The target is a type II toxin-antitoxin system RelE/ParE family toxin from Parabacteroides.

Target sequence: MTCEWKKTAMAELTKATKYCAKTFGKRVAEKFLDSVDHQILLLAGNPLMGIHVPELDTSRRQYRTLLVHKLFKLVYYVDEKKSVLYIVSLWDVRRAPSTLISRIRKKKT

Starting minibinder sequence: MSEEERKKKQKKALKKIIKLISKAIEIFDEDKNEAHYILNEAMNIFSAIDIDDDELWDMYNFGAPDKEGMEKMLKRAKELLAEL

Predicted starting complex, target first:
């Protein structure tokens, strides 16, 4: 199964990486990126390893989350017909959950 | 919440976390997907209690530790419980 990053999720990865670099230094930011890349390879081989979050579901998609860092979750869904896993957010867990729900539902309906 | 109530909740959570990590290790060779799913559940519980432990998070390795890594996590979770 292949993994594809939605544009918004890629932008969030960029922001998280810049935050890590500014706050904790370049070495920490590089480790963060390497860990995300490694996790994407594992997730492509194990698409159901994230926890299903019914609160995020729409009529067309079931969303899963995977804690990938103390501060970040990957939010994704699987398109079984296309054999593609779509990463829709790299979510900062300190932000309000209602903001995530609103973002997901706004883009789909 | 009093400190006693906080520690009581932390102890209950750590006991559950230890049980979940142990189960993930037990089934790892049979079903890696389910093992990682159970481990993610354990870390969701850990994220909800007020314990800041960078070592346990580092061992979680972005949701993808191998079996040896899960064994290290189990040992660390037991140490955290003993410290309460």
């Amino acid at each position: 199964m292949t993994c594809e990053w939605k544009k918004t999720a890629m932008a969030e990865l960029t922001k998280a990486t810049k935050y890590c670099a500014k706050t904790f230094g370049k070495r920490v930011a590089e480790k963060f990126l390497d860990s995300v890349d490694h996790q994407i390879l594992l997730l492509a081989g194990n698409p159901l390893m994230g926890i299903h979050v019914p609160e995020l579901d729409t009529s067309r998609r079931q969303y899963r989350t995977l804690l990938v860092h103390k501060l970040f979750k990957l939010v994704y869904y699987v398109d079984e017909k296309k054999s593609v896993l779509y990463i829709v957010s790299l979510w900062d867990v300190r932000r309000a959950p209602s903001t995530l729900i609103s973002r997901i539902r706004k883009k789909k309906t | 919440m009093s400190e006693e109530e906080r520690k009581k909740k932390q102890k209950k959570a750590l006991k559950k976390i230890i049980k979940l990590i142990s189960k993930a290790i037990e089934i790892f060779d049979e079903d890696k997907n389910e093992a990682h799913y159970i481990l993610n559940e354990a870390m969701n519980i850990f994220s909800a209690i007020d314990i800041d432990d960078d070592e346990l998070w580092d061992m979680y390795n972005f949701g993808a530790p191998d079996k040896e890594g899960m064994e290290k996590m189990l040992k660390r979770a037991k140490e955290l419980l003993a410290e309460l």

Every structure and binding outcome described here is a computed prediction rather than a measurement.

The first candidate carries F62R on the binder, and predicted binding is down relative to the parent sequence, here the starting design. Phe62, in the binder's third helix, rests against target Ser35 and hydrogen-bonds through its backbone to target Gln39. With arginine, no reliable bound arrangement emerges, which suggests that a flexible, charged chain is a poor substitute for the ring.

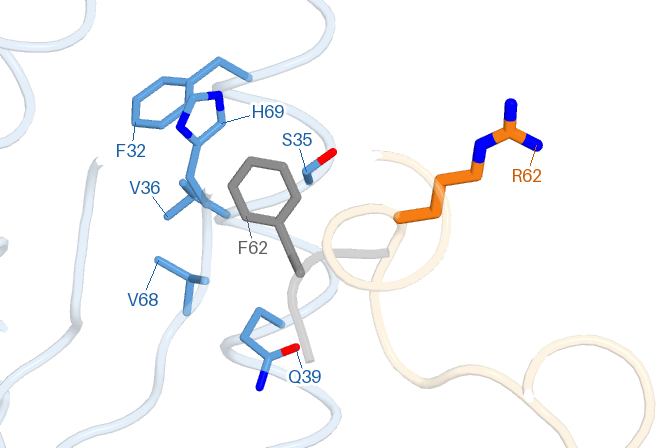
F62R overlaid on the parent's pose, with the old side chain in gray, the new one in orange, and target residues including Ser35 and Gln39 in blue. Here and below, any dashes link polar atoms that lie close in one sampled model; only those that persist from model to model count as bonds in the text.

N40I leaves the binder's predicted hold on the target looser than that of the parent sequence. Asn40, in the second helix, lies against target Ile51 and Leu66. These nonpolar neighbors might seem to invite isoleucine, yet the candidate cannot be placed with confidence. The site may need a polar amide, or may have little room for a β-branched side chain.

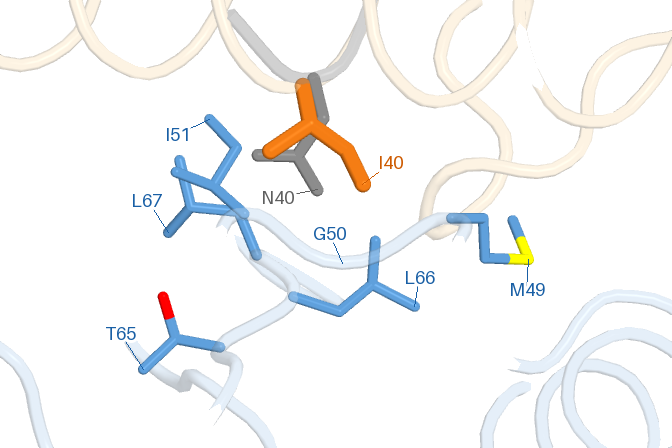
N40I overlaid on the parent's pose, near target Ile51, Thr65, Leu66 and Leu67.

N40I/W57E gives a worse binder in the prediction. Along with the change at Asn40, it puts a carboxylate in place of the third-helix indole that lies against target Leu67, His69 and Lys70. The binding mode is again uncertain. Because N40I is unfavorable alone, the cost of replacing Trp57 cannot be separated out.

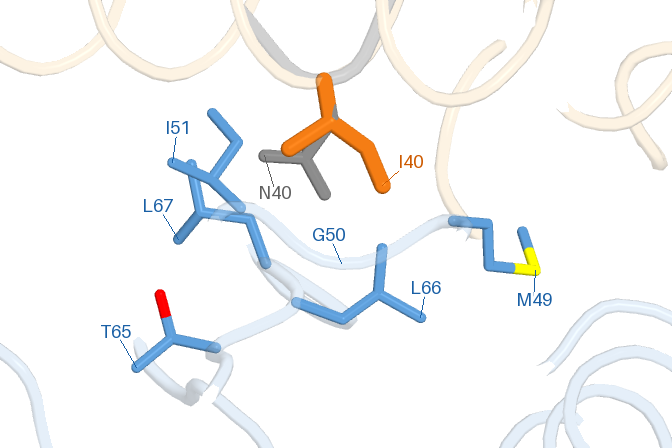
N40I from the N40I/W57E candidate, overlaid on the parent's pose beside target Ile51 and Leu66.

By the model's reckoning, the N44Y/F62R variant is a weaker binder than the parent sequence. It enlarges second-helix Asn44, which meets target Ile51, and removes the Phe62 ring from target Ser35. No dependable complex results. F62R could account for the decline by itself, so little is learned about the tyrosine.

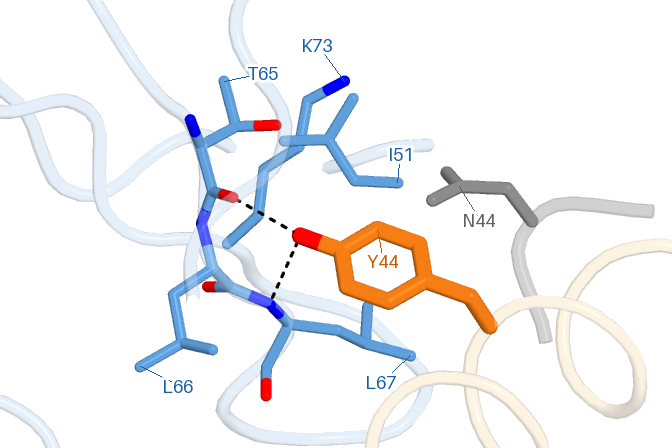
N44Y from the N44Y/F62R candidate, with target Ile51, Leu67 and Lys73.

With H36F on the binder, predicted binding is up. His36, in the second helix, contacts target Met49, whereas phenylalanine keeps that contact and also reaches target Leu42 and Asn46. A larger, nonpolar ring plausibly shields the leucine and methionine from water better than a polar imidazole does. This candidate becomes the parent sequence.

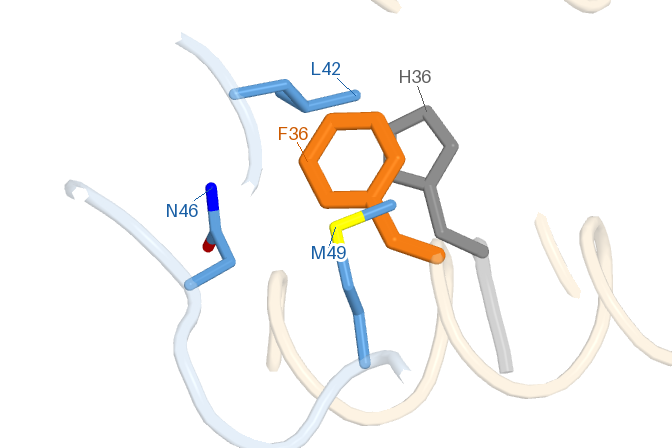
H36F, with target Leu42, Asn46 and Met49.

N33H loosens the modelled hold on the target. Asn33, in the second helix, sits against target Asn46. Histidine preserves that contact and adds hydrogen bonds to Asn46 and the backbone of target Gly45, while binder Pro65 gains contact with target His38. These additions do not explain the decline, although new hydrogen bonds need not repay the cost of taking polar groups out of water.

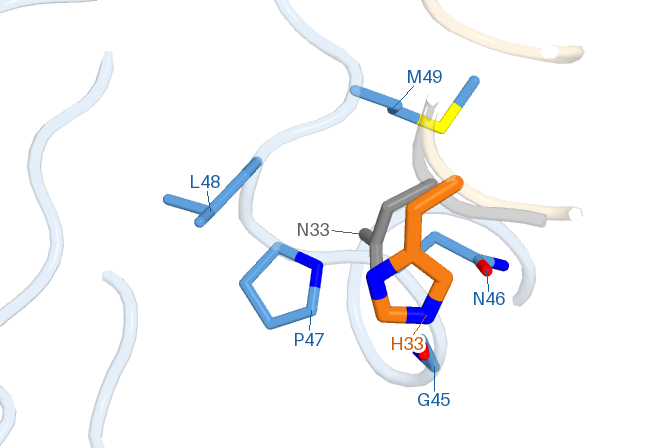
N33H, with the target segment from Gly45 to Met49.

F62K yields a binder predicted to be worse. In the current parent, Phe62 lies across Lys31, Asp34 and Ser35 of a target helix, but with lysine the binder finds no well-defined placement. As with arginine, the likely costs are the loss of a broad packing surface and the arrival of a positive charge near target Lys31.

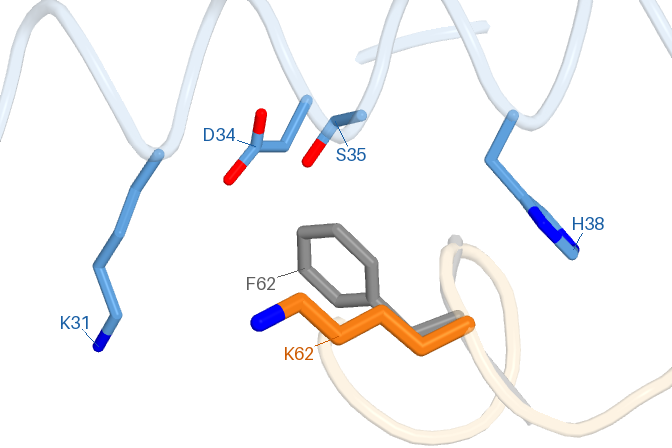
F62K, with target Lys31, Asp34, Ser35 and His38.

The model rates the P65K variant a stronger binder than the parent sequence. Pro65, in a binder loop, only grazes target Leu42, and lysine merely brushes target His38 and Leu42. Such marginal contacts do not account for the gain, which might instead reflect loop flexibility or charge. P65K joins H36F in the parent sequence.

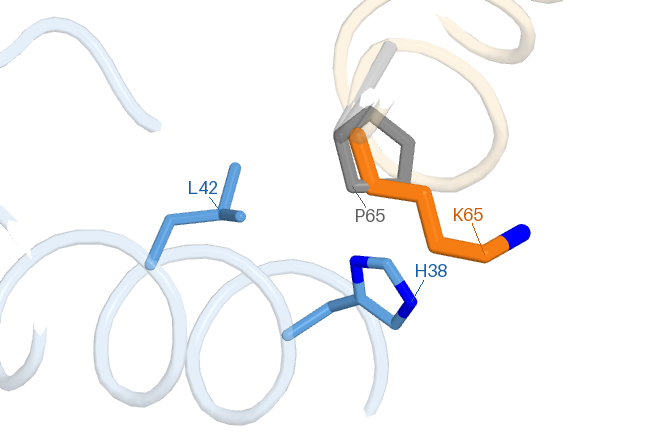
P65K, with target His38 and Leu42.

With N44Y alone on the binder, computed binding is down. Asn44 only skims target Ile51, Leu67 and Lys73, while tyrosine presses against them and hydrogen-bonds to target Thr65. The fuller contact brings no benefit, perhaps because the bulky ring is awkward to accommodate.

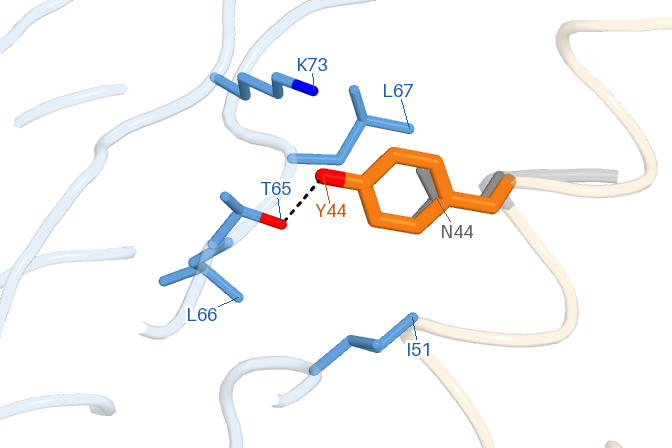
N44Y, with target Ile51, Thr65, Leu67 and Lys73.

N33V/W57R leaves the predicted hold far looser. In this parent, Asn33 contacts target Asn46 and Leu48 and hydrogen-bonds to the Leu48 backbone, while Trp57 covers target Leu67, His69 and Lys70. The candidate has no trustworthy bound structure. Valine cannot form a side-chain hydrogen bond, and arginine would put positive charge beside Lys70, so either mutation or both may be responsible.

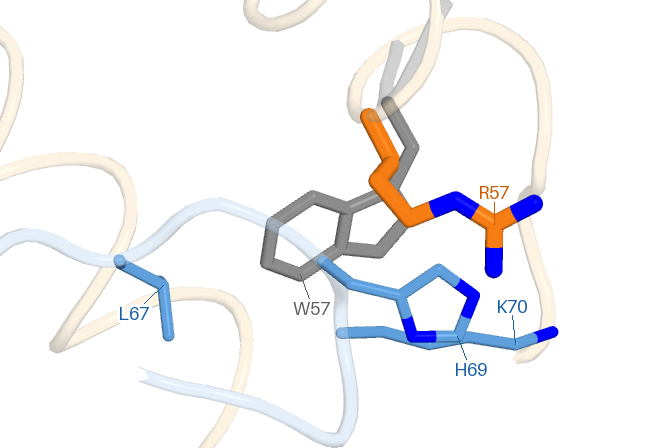
W57R from the N33V/W57R candidate, overlaid on the parent's pose beside target Leu67, His69 and Lys70.

F36A makes for a far worse predicted binder. Alanine still meets target Asn46 and Met49 but no longer reaches Leu42. Binder Asn40 loses its packing with target Ile51, as does binder Tyr60 with target Leu67. A new hydrogen bond from Asn40 to the Met49 backbone and a contact between binder Phe62 and target His38 do not compensate. Together with H36F, this suggests that position 36 needs enough nonpolar bulk to span Leu42 and Met49.

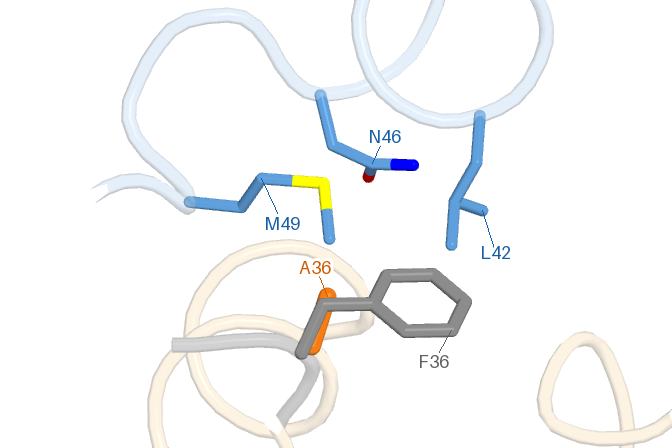
F36A, with target Leu42, Asn46 and Met49.

As modelled, the N33F variant is a far weaker binder than the parent sequence. Phenylalanine cannot reproduce the hydrogen bond from Asn33 to the backbone of target Leu48, and the complex is left poorly defined. Since histidine is also unfavorable, this target loop appears to accept rings poorly at binder position 33.

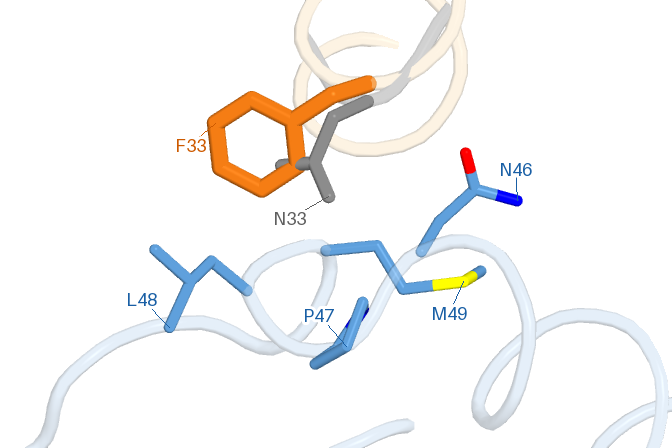
N33F, with target Asn46, Pro47, Leu48 and Met49.

With F36I/N61R on the binder, predicted binding falls steeply. Isoleucine replaces the ring that spans target Leu42, Asn46 and Met49. Arginine replaces third-helix Asn61, which touches target Ser35 and hydrogen-bonds to target Gln39 and, through its own backbone, to target His38. No convincing complex forms. Loss of the ring is a plausible cause, given F36A, but the arginine may also contribute.

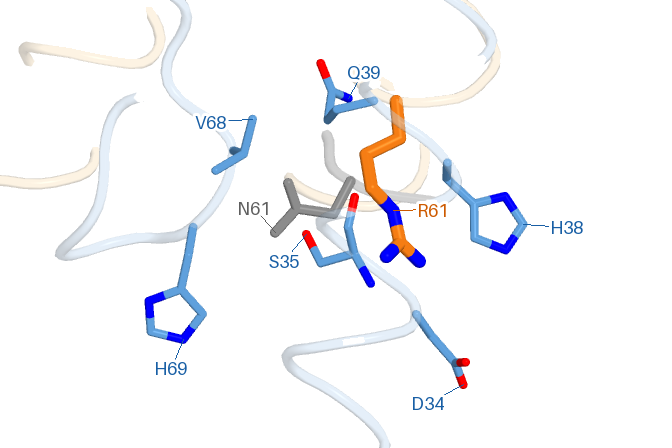
N61R from the F36I/N61R candidate, with target Ser35, His38, Gln39, Val68 and His69.

Y37R/N61L tightens the binder's predicted hold. Second-helix Tyr37 lies along target Met49, Gly50 and Ile51, of which arginine retains only Met49. Leu61 gives up the hydrogen bonds of asparagine but fits against target Ser35, Gln39, Val68 and His69, bridging a helix and a strand.

Nearby, binder Asn44 gains contact with target Leu67 and binder Phe62 with target His38, while binder Trp57 leaves target His69. Binder Tyr60 exchanges its backbone hydrogen bond to Gln39 for a side-chain one and loses its bond to the Leu67 backbone. The wider nonpolar packing of leucine is an appealing explanation, but neither mutation is tested alone. Both pass into the parent sequence.

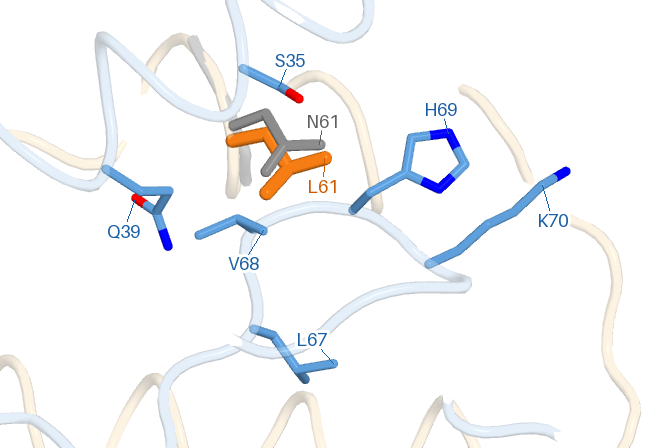
N61L from the Y37R/N61L candidate, with target Ser35, Gln39, Val68 and His69.

R37I/F62K produces a far worse binder by computation. Ile37 adds target Leu48 to the existing Met49 contact, but Lys62 makes only glancing contact with target Lys31, Ser35 and His38, where phenylalanine lay against these and Asp34. Binder Asn33 also loses its packing with target Asn46 and its bond to the Leu48 backbone, and binder Asn44 parts from target Ile51. The result agrees with F62K alone, although a cost from R37I cannot be excluded.

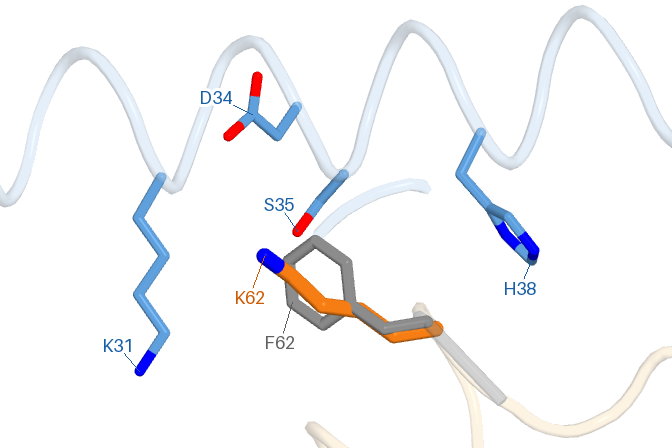
F62K from the R37I/F62K candidate, with target Lys31, Asp34, Ser35 and His38.

By the model's reckoning, the N33S variant is about as good a binder as the parent sequence. Serine touches and hydrogen-bonds to target Asn46 but lacks the contacts of asparagine with target Leu48, and binder Asn44 loses a hydrogen bond to target Lys73. Those interactions thus seem dispensable when a small polar residue still engages Asn46. The parent keeps Asn33.

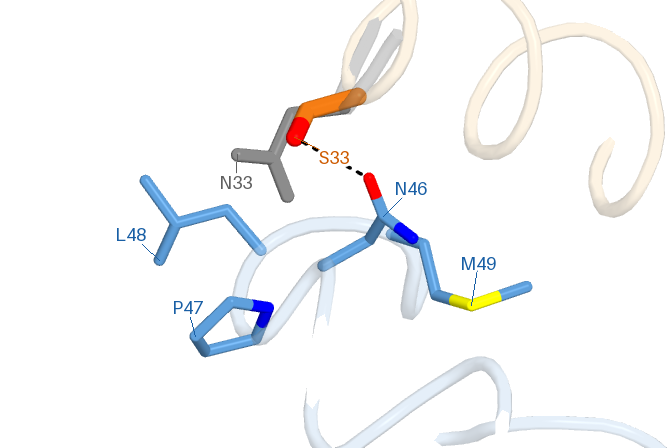
N33S, with target Asn46, Pro47, Leu48 and Met49.

The best design overall is H36F/Y37R/N61L/P65K, which has a confidently modelled interface and is predicted to bind far better than the starting design.

Final sequence: MSEEERKKKQKKALKKIIKLISKAIEIFDEDKNEAFRILNEAMNIFSAIDIDDDELWDMYLFGAKDKEGMEKMLKRAKELLAEL

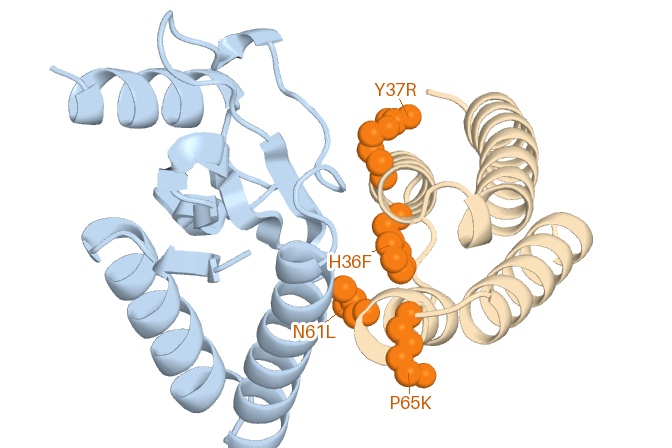
The whole final complex, with the target in pale blue, the binder in pale orange, and the H36F/Y37R/N61L/P65K side chains as orange spheres.

The predictions favor a binder with large nonpolar side chains on both its second and third helices. The clearest preferences are for phenylalanine at 36, spanning target Leu42 and Met49, and at 62, lying along the target helix from Lys31 to His38. Leucine at 61, reaching target Val68 and His69, is favored in combination with arginine at 37. Lysine is preferred to proline at 65, for reasons the contacts leave open. Tryptophan at 57, against target Leu67 and Lys70, is prudent to keep, though it is never varied alone.

Around these, the predictions favor compact polar residues on the binder: asparagine or serine at 33 beside target Asn46, asparagine at 40 bonding to the backbone of target Thr65 and Leu67, and asparagine at 44 near target Lys73. The modelled interface also includes untested salt bridges from binder Asp52 and Asp54 to target Lys70 and from binder Asp58 to target Lys31, and a hydrogen bond from binder Tyr60 to target Gln39. The changes to avoid are positive charge at 62, truncation at 36, isoleucine at 40, and rings at 33 or 44, even where they add contacts.